The target is a type II toxin-antitoxin system MqsA family antitoxin from Chloroflexota.

Target sequence: MKCLYCGGALKRGKTSYTVNRKGYHLIIDEVPAWICEQCGEVMFDESVIEAIQEIIREVDSRVEVLAPAFA

Starting antibody Fv, with heavy (HC) and light (LC) chains each numbered sequentially: VH: QVQLLESGGGLVQPGGSLRLSCAASGFTFNELFKSWVRQAPGKGLEWVSGINILDDETYYADSVKGRFTISRDNSKNTLYLQMNSLRAEDTAVYYCARANMTVDGDYSILYWGQGTLVTVSS VL: QSVLTQPPSASGTPGQRVTISCSGSSSIIERNGISWYQQLPGTAPKLLIYKNNLRLSGVPDRFSGSKSGTSASLAISGLQSEDEADYYCSAWDSSLNIFVFGGGTKLTVL

Predicted complex (target, then binder):
Amino acid sequence: MKCLYCGGALKRGKTSYTVNRKGYHLIIDEVPAWICEQCGEVMFDESVIEAIQEIIREVDSRVEVLAPAFA
Amino acid sequence: QVQLLESGGGLVQPGGSLRLSCAASGFTFNELFKSWVRQAPGKGLEWVSGINILDDETYYADSVKGRFTISRDNSKNTLYLQMNSLRAEDTAVYYCARANMTVDGDYSILYWGQGTLVTVSS
Amino acid sequence: QSVLTQPPSASGTPGQRVTISCSGSSSIIERNGISWYQQLPGTAPKLLIYKNNLRLSGVPDRFSGSKSGTSASLAISGLQSEDEADYYCSAWDSSLNIFVFGGGTKLTVL
Repeated sequence: MKCLYCGGALKRGKTSYTVNRKGYHLIIDEVPAWICEQCGEVMFDESVIEAIQEIIREVDSRVEVLAPAFA
Repeated sequence: QVQLLESGGGLVQPGGSLRLSCAASGFTFNELFKSWVRQAPGKGLEWVSGINILDDETYYADSVKGRFTISRDNSKNTLYLQMNSLRAEDTAVYYCARANMTVDGDYSILYWGQGTLVTVSS
Repeated sequence: QSVLTQPPSASGTPGQRVTISCSGSSSIIERNGISWYQQLPGTAPKLLIYKNNLRLSGVPDRFSGSKSGTSASLAISGLQSEDEADYYCSAWDSSLNIFVFGGGTKLTVL
């Protein structure tokens, strides 16, 4: 599998991903990723993206319950 | 080997509606920002609308706000553009575009479809 | 209305070096990485340069990008007849979460 940008080899690794939304900031460490050995660009497969989407949806729901208490 | 295939273009009268579709296949990574970019005959590229797939936030050029709606169907890996209240100035080739984020937080469009022509004329 | 400004045309002869400029506000050009797209006649655009000066895989090294202040440039050395195309600069505007495009430059190879 090759890097989308430079064509270099991809290796399996982990990276931190930061989510910045209105009402919260979330750091997810150890996110599985493909990392280019040549240029360092990071790529996520669809299952990882789907997992992050579910986390964001869940946190959004719970932060909405808290919003009146912090307003 | 990513392929983007647009469909739904055609001839429509002013005030009419069309829905464009973009089917994606052959990719191993999911691009985080999906867009429609149009090009009027003999003119340059104009970004029209986009969606961030992580949070489904949608964005629109001022020229189309209130008339166009971007959406997606994750189960079919398909991007849509619903175009209502069409005007002659909406006549263009519409490209499906997918952008991936670089480590610096920028986006670049890595994949373009071949385009579908929308003609708005009496 | 283009946030990024390009000359509408450029020309050169085979073997020469041609430069296409892209200028804009500091909030766009200085803050964001500049990409360059090539559009051959009758085809979809394709990415050449990203993050100001990095070539996408498969792009010949005679294509180069640079940025200084509020101006970015695409240079094509060793000009070839197949380089005749429209060229667009573009940026991701991180403050608005949208793409912006330059007006495009038609390059003619004489």

All structures and binding effects described here are computed predictions, not laboratory measurements.

## Mutant 1

Problem: HC Asn30 grazes target Phe44, Glu46 and Ile49, while HC Val103 packs against target Glu41 and forms a backbone hydrogen bond with it. What follows from HC Asn30 to Tyr plus HC Val103 to Ile?

Solution: The predicted effect is neutral, so the starting design remains the template. Tyr30 gains closer packing and a backbone bond to target Phe44, and Ile103 adds target Gly40. HC Phe29 loses target Phe44, perhaps offsetting these gains.

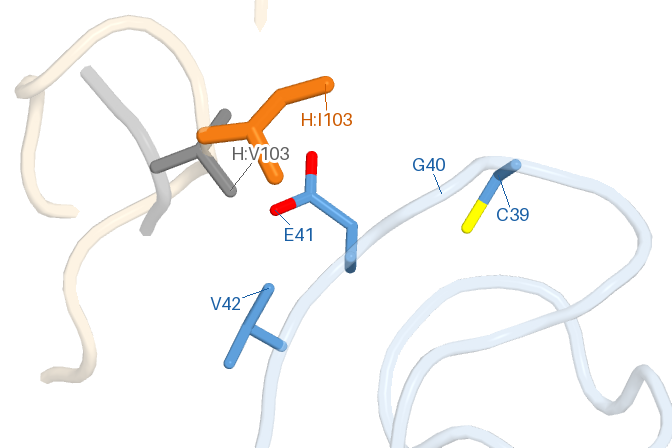
HC Val103 to Ile beside target Gly40 and Glu41, with the old side chain gray, the new orange and the target blue. In every panel, a dashed line is a polar contact in that particular model; the text goes by what most predictions agree on, which may be fewer bonds.

## Mutant 2

Problem: HC Asp55 forms a salt bridge with target Arg21, and LC Leu56 rests on target Tyr5. How do HC Asp55 to Gln and LC Leu56 to Ala fare?

Solution: The pair is predicted to stabilize the complex and enters the template. Gln55 hydrogen-bonds to target Tyr17, contacts Val19 and makes a backbone bond with Arg21, while Ala56 only brushes target Tyr5. The neutral amide's wider contacts may outweigh the salt bridge, though neither mutation is tested alone.

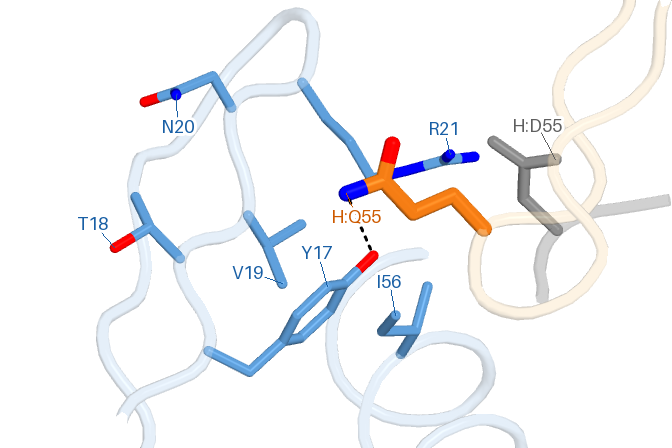
HC Asp55 to Gln near target Tyr17, Val19 and Arg21.

## Mutant 3

Problem: HC Asn52 skims target Tyr17, and HC Ala99 has no lasting target contact. What happens with HC Asn52 to Leu and HC Ala99 to Ile?

Solution: The predicted effect is strongly negative. Neither new residue engages the target, and HC Gln55 loses target Val19. Added bulk may disturb the antibody's own loops.

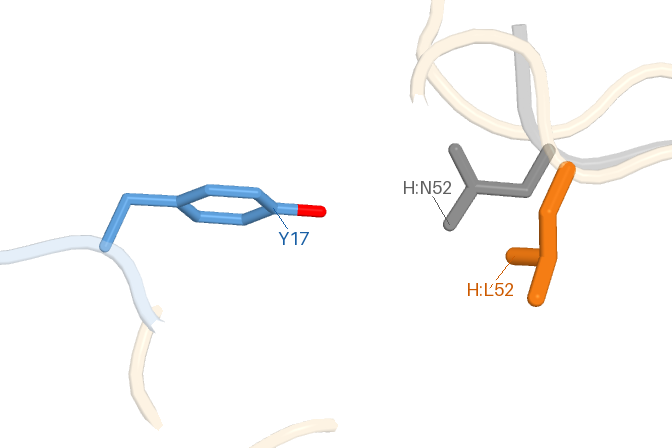
HC Asn52 to Leu near target Tyr17.

## Mutant 4

Problem: HC Ile53 has a backbone hydrogen bond with target Gln53, and LC Ala56 brushes target Tyr5. What do HC Ile53 to Leu and LC Ala56 to Lys do?

Solution: They are predicted to destabilize the complex. Leu53 keeps the bond, while Lys56 packs against target Tyr5 and bonds to the target Leu4 backbone. These contacts do not explain the decline.

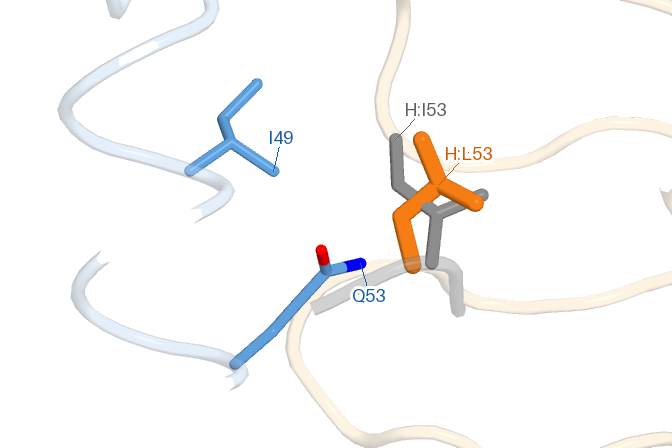
HC Ile53 to Leu beside target Ile49 and Gln53.

## Mutant 5

Problem: HC Leu54 nestles against target Tyr17, Ile49 and Ile52. What is the effect of HC Leu54 to Arg?

Solution: Strong destabilization is predicted. Arg54 retains target Tyr17 and bonds to the Thr18 backbone but leaves both isoleucines. The pose shifts, and HC Gln55 loses its bond to target Tyr17. A long, charged side chain probably suits this hydrophobic patch poorly.

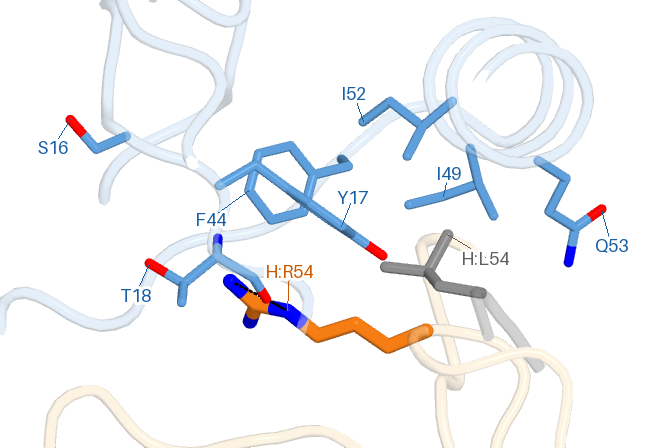
HC Leu54 to Arg with target Tyr17, Thr18, Ile49 and Ile52.

## Mutant 6

Problem: At the same patch of target Tyr17, Ile49 and Ile52, how does HC Leu54 to Tyr fare?

Solution: The predicted effect is sharply negative, and no reliable binding arrangement emerges. The rigid ring may be too large for the space leucine fills.

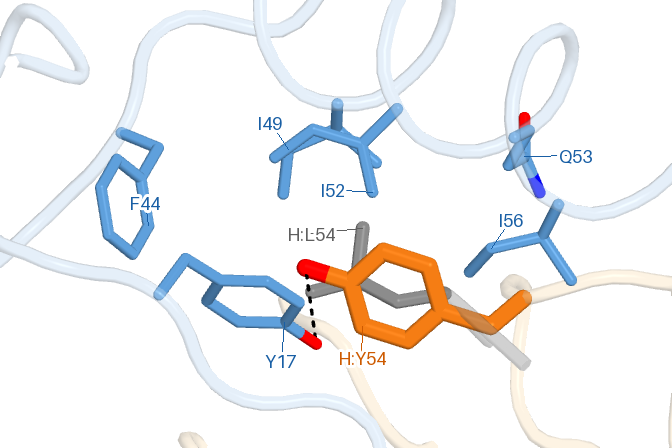
HC Leu54 to Tyr with target Tyr17, Ile49 and Ile52.

## Mutant 7

Problem: HC Tyr111 lightly touches target Leu4. What if HC Tyr111 to His accompanies HC Leu54 to Tyr at the hydrophobic patch?

Solution: This is also predicted to destabilize the complex greatly. His111 still only grazes target Leu4, and Tyr54 reaches just target Tyr17. HC Leu32 and Gln55 lose contacts too, consistent with a poor fit at HC 54.

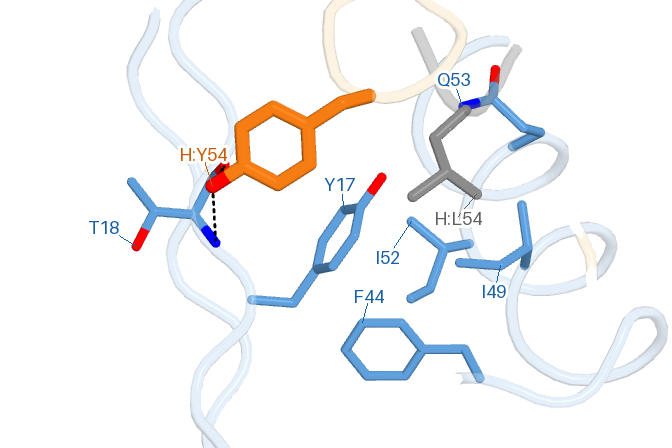
HC Leu54 to Tyr near target Tyr17, Phe44 and Ile49.

## Mutant 8

Problem: HC Asn100 meets target Tyr5 through packing and a backbone bond, and LC Tyr50 lies against target Tyr5 and Cys39. What comes of HC Asn100 to Asp with LC Tyr50 to Ser?

Solution: A large negative effect is predicted. Asp100 still contacts and bonds to target Tyr5, but Ser50 hardly reaches it. LC Ser57 loses target Tyr5 and Cys6, although LC Leu54 picks up the latter. Removing the ring may loosen this region, but the new charge could also contribute.

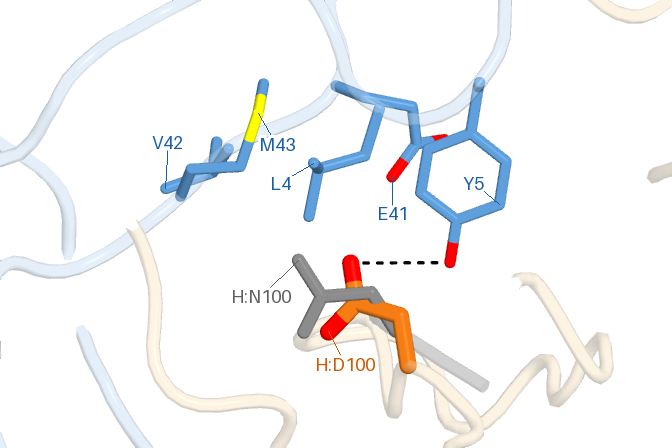
HC Asn100 to Asp near target Leu4, Tyr5 and Glu41.

## Mutant 9

Problem: HC Leu54 covers the hydrophobic patch, while LC Arg55 skims target Tyr5 and Cys6. How do HC Leu54 to Thr and LC Arg55 to Glu perform?

Solution: They are predicted to destabilize the complex severely. Neither keeps a steady hold on the target, and HC Gln55 loses its bond to target Tyr17. Threonine may be too short and polar, though the charge reversal could share the blame.

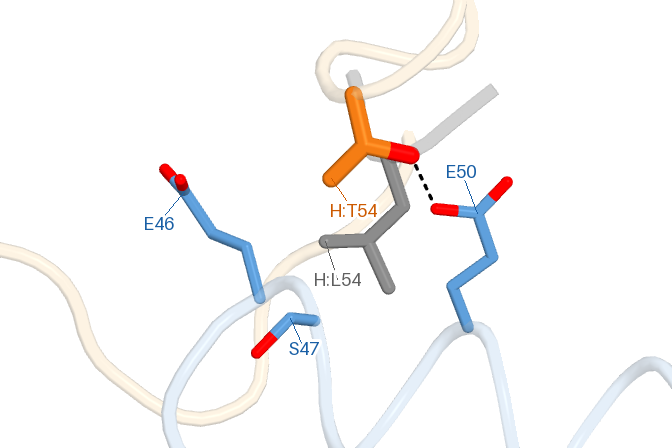
HC Leu54 to Thr near target Glu46, Ser47 and Glu50, with the old binder overlaid on the new pose.

## Mutant 10

Problem: HC Asn52 only skims target Tyr17. What does HC Asn52 to Leu do alone?

Solution: Predicted stability is essentially unchanged, and the template stays. Leu52 makes no lasting target contact. This suggests that the loss in Mutant 3 comes from HC Ile99, alone or combined with Leu52.

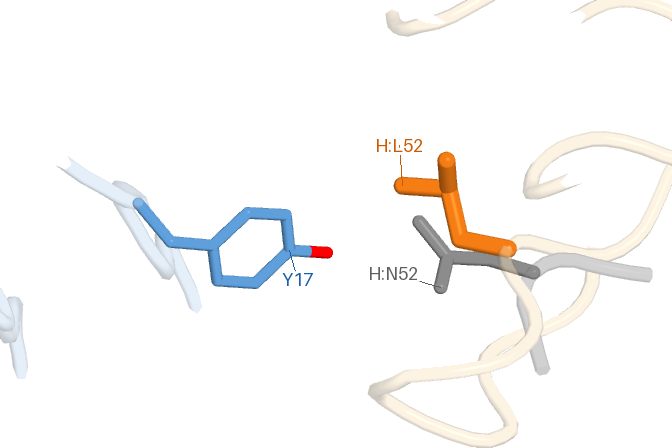
HC Asn52 to Leu beside target Tyr17.

## Mutant 11

Problem: HC Phe29 sits among target Met1, Leu4, Leu10, Trp34, Met43 and Phe44, while HC Asn30 grazes target Glu46 and Ile49. What results from HC Phe29 to Pro and HC Asn30 to Arg?

Solution: The predicted effect is neutral, and neither is kept. Pro29 touches only target Glu46, but Arg30 packs against target Met1 and Met43, bonds to the Phe44 backbone and forms a salt bridge with Asp45. Arginine's long stem and charged tip may compensate for the missing ring.

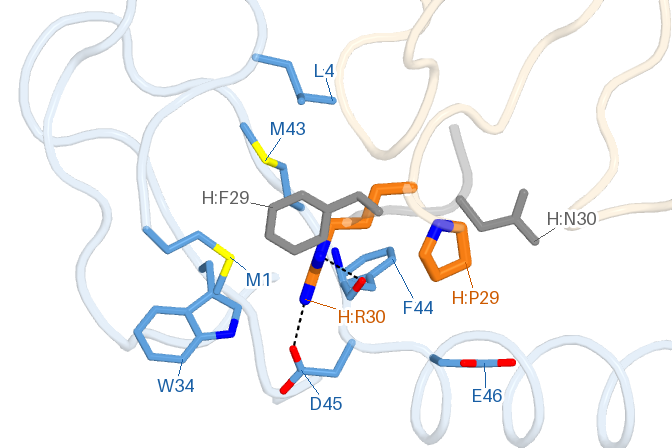
HC Phe29 to Pro and Asn30 to Arg with target Met1, Met43, Phe44, Asp45 and Glu46.

## Mutant 12

Problem: HC Leu110 leans on target Leu4 and Tyr5. What does HC Leu110 to Phe bring?

Solution: The complex is predicted to be much less stable. Phe110 keeps target Tyr5 but loses Leu4. A flat ring probably fits here less well than branched leucine.

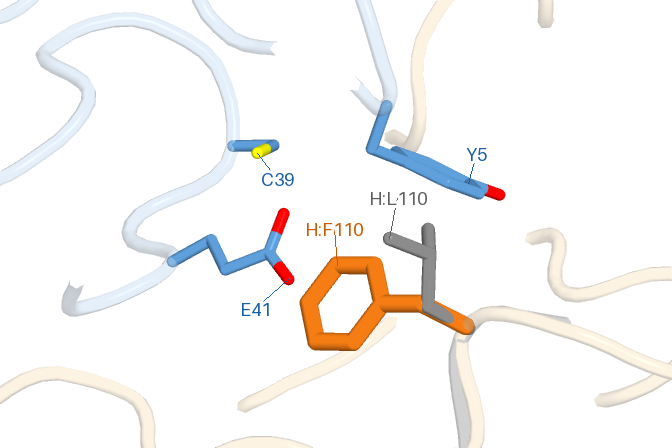
HC Leu110 to Phe near target Tyr5, Cys39 and Glu41, with the old binder overlaid on the new pose.

## Mutant 13

Problem: HC Leu54 contacts target Tyr17, Ile49 and Ile52, and LC Tyr50 contacts target Tyr5 and Cys39. What about HC Leu54 to Gly with LC Tyr50 to Gly?

Solution: The predicted effect is strongly negative, and the antibody cannot be placed with confidence. Removing both side chains likely strips packing from two separate patches.

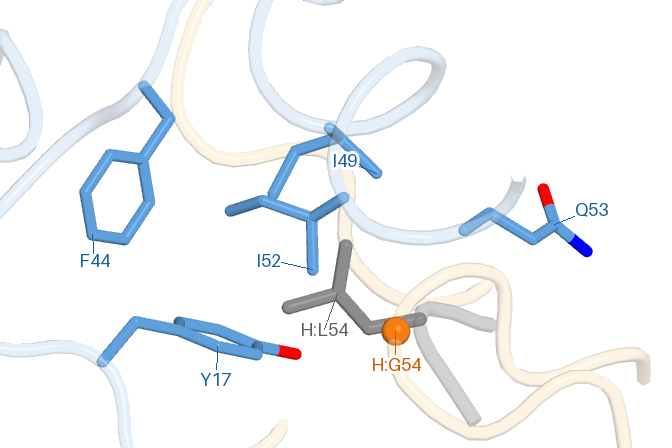
HC Leu54 to Gly with target Tyr17, Ile49 and Ile52.

## Mutant 14

Problem: Again facing target Tyr17, Ile49 and Ile52, how does HC Leu54 to Ile fare?

Solution: Little change is predicted, so the template keeps leucine. Ile54 preserves all three contacts, suggesting that the patch accepts a branched hydrocarbon of this size.

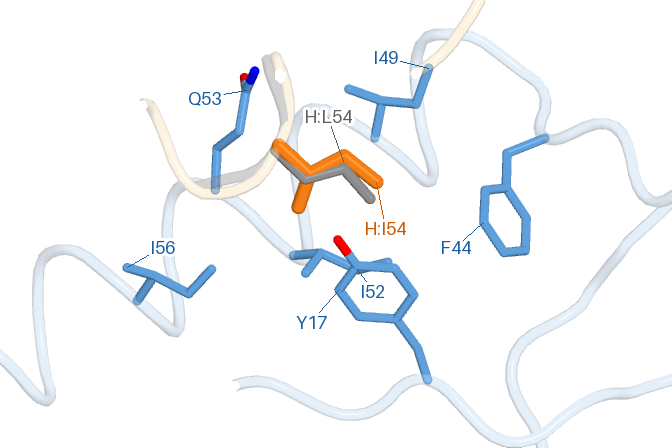
HC Leu54 to Ile with target Tyr17, Ile49 and Ile52.

## Mutant 15

Problem: HC Glu31 makes only glancing contact with target Leu4. What follows from HC Glu31 to Pro?

Solution: The predicted effect is positive, and this becomes the template. Pro31 has no steady target contact to explain the gain. Its ring might hold the loop in a favorable shape.

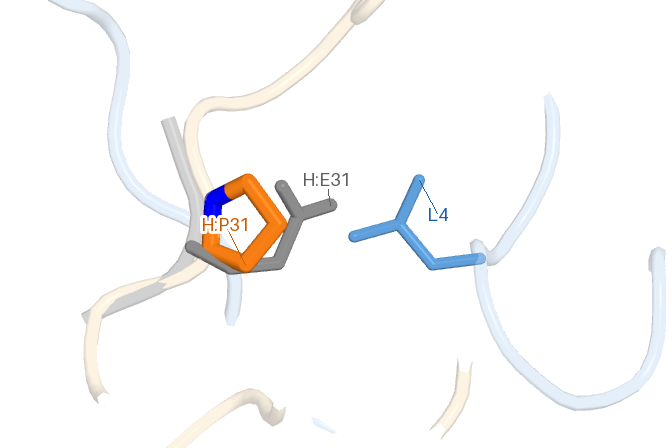
HC Glu31 to Pro near target Leu4.

## Mutant 16

Problem: HC Ile53 shares a backbone bond with target Gln53, and HC Leu54 occupies the hydrophobic patch. What do HC Ile53 to Leu and HC Leu54 to Asp do?

Solution: They are predicted to destabilize the complex greatly. Leu53 keeps its bond and adds packing with target Tyr17 and Gln53. Asp54 leaves the patch for a salt bridge with target Arg21, and HC Gln55 loses its bond to target Tyr17. The charge pair apparently cannot replace hydrophobic burial, though Leu53 may also cost something.

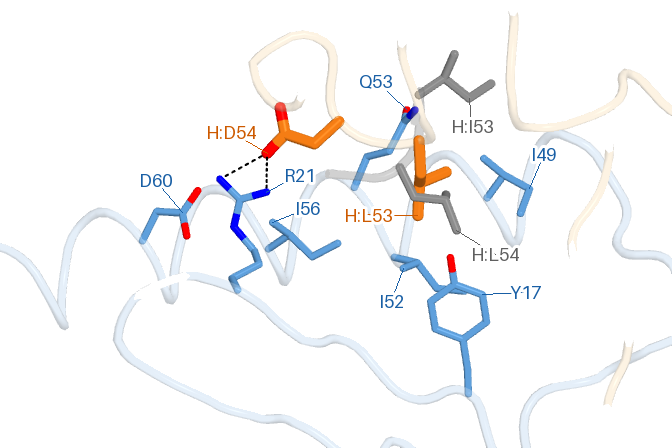
HC Ile53 to Leu and Leu54 to Asp near target Tyr17, Arg21 and Gln53, with the old binder overlaid on the new pose.

## Mutant 17

Problem: HC Lys34 has no persistent target contact, and HC Val103 now rests on target Val42. How do HC Lys34 to His and HC Val103 to Thr perform?

Solution: Together they are predicted to stabilize the complex, and both join the template. His34 stays off the target, Thr103 gains packing and a backbone bond with target Glu41, and HC Phe29 adds target Asp45. Threonine may suit the polar surroundings, but its share of the gain is unknown.

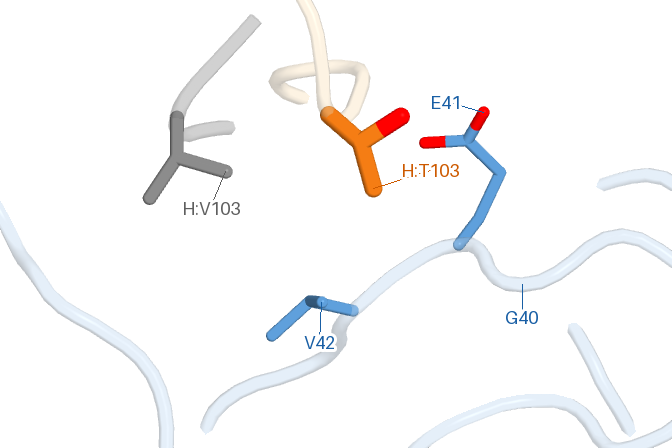
HC Val103 to Thr near target Gly40, Glu41 and Val42, with the old binder overlaid on the new pose.

## Mutant 18

Problem: HC Met101 touches target Tyr17 and has a backbone bond with Tyr5, while HC Leu110 leans on target Leu4 and Tyr5. What comes of HC Met101 to Tyr and HC Leu110 to Tyr?

Solution: The predicted effect is negative. Tyr110 keeps both contacts, but Tyr101 disengages, HC Thr102 loses target Tyr5 and HC Thr103 loses target Glu41. The two rings may distort the loop.

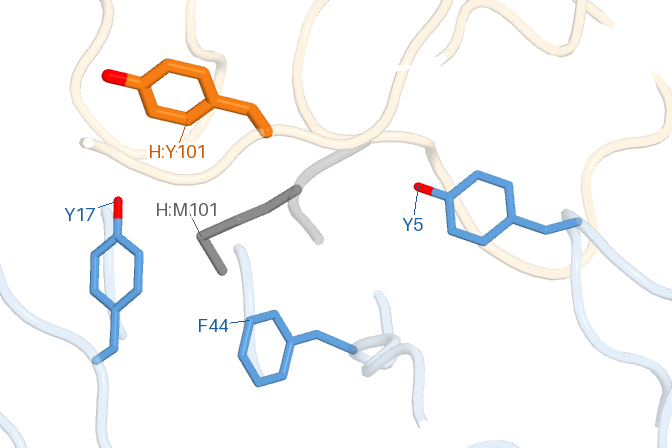
HC Met101 to Tyr with target Tyr5, Tyr17 and Phe44.

## What the target wants

The best design is Mutant 17, predicted to form a far more stable complex than the starting antibody. It carries HC Glu31 to Pro, Lys34 to His, Asp55 to Gln and Val103 to Thr, plus LC Leu56 to Ala.

Final sequence: VH: QVQLLESGGGLVQPGGSLRLSCAASGFTFNPLFHSWVRQAPGKGLEWVSGINILQDETYYADSVKGRFTISRDNSKNTLYLQMNSLRAEDTAVYYCARANMTTDGDYSILYWGQGTLVTVSS VL: QSVLTQPPSASGTPGQRVTISCSGSSSIIERNGISWYQQLPGTAPKLLIYKNNLRASGVPDRFSGSKSGTSASLAISGLQSEDEADYYCSAWDSSLNIFVFGGGTKLTVL

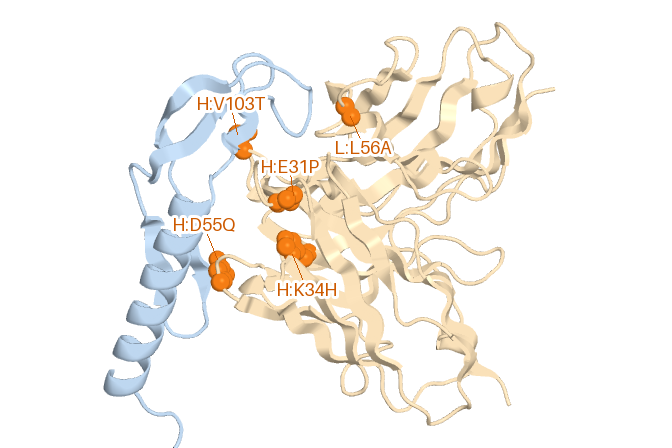
The final complex, with the target pale blue, the binder pale orange and the mutated side chains as orange spheres.

The predictions favor leucine or isoleucine at HC 54, against target Tyr17, Ile49 and Ile52. Around target Tyr5, they favor keeping aliphatic HC Leu110, aromatic LC Tyr50 and the backbone bonds of HC Asn100, HC Met101 and LC Ser57. HC Phe29 covers the hydrophobic cluster around target Met43, although HC Pro29 with Arg30 does about as well.

Neutral polar residues appear to suit HC 55 and 103, with Gln55 favored alongside LC Ala56, and Thr103 alongside HC His34. Proline at HC 31 is favored on its own.

The predictions argue against charged, aromatic or small residues at HC 54, rings at HC 110 and probably extra bulk at HC 99, even where a mutation offers a new hydrogen bond or salt bridge.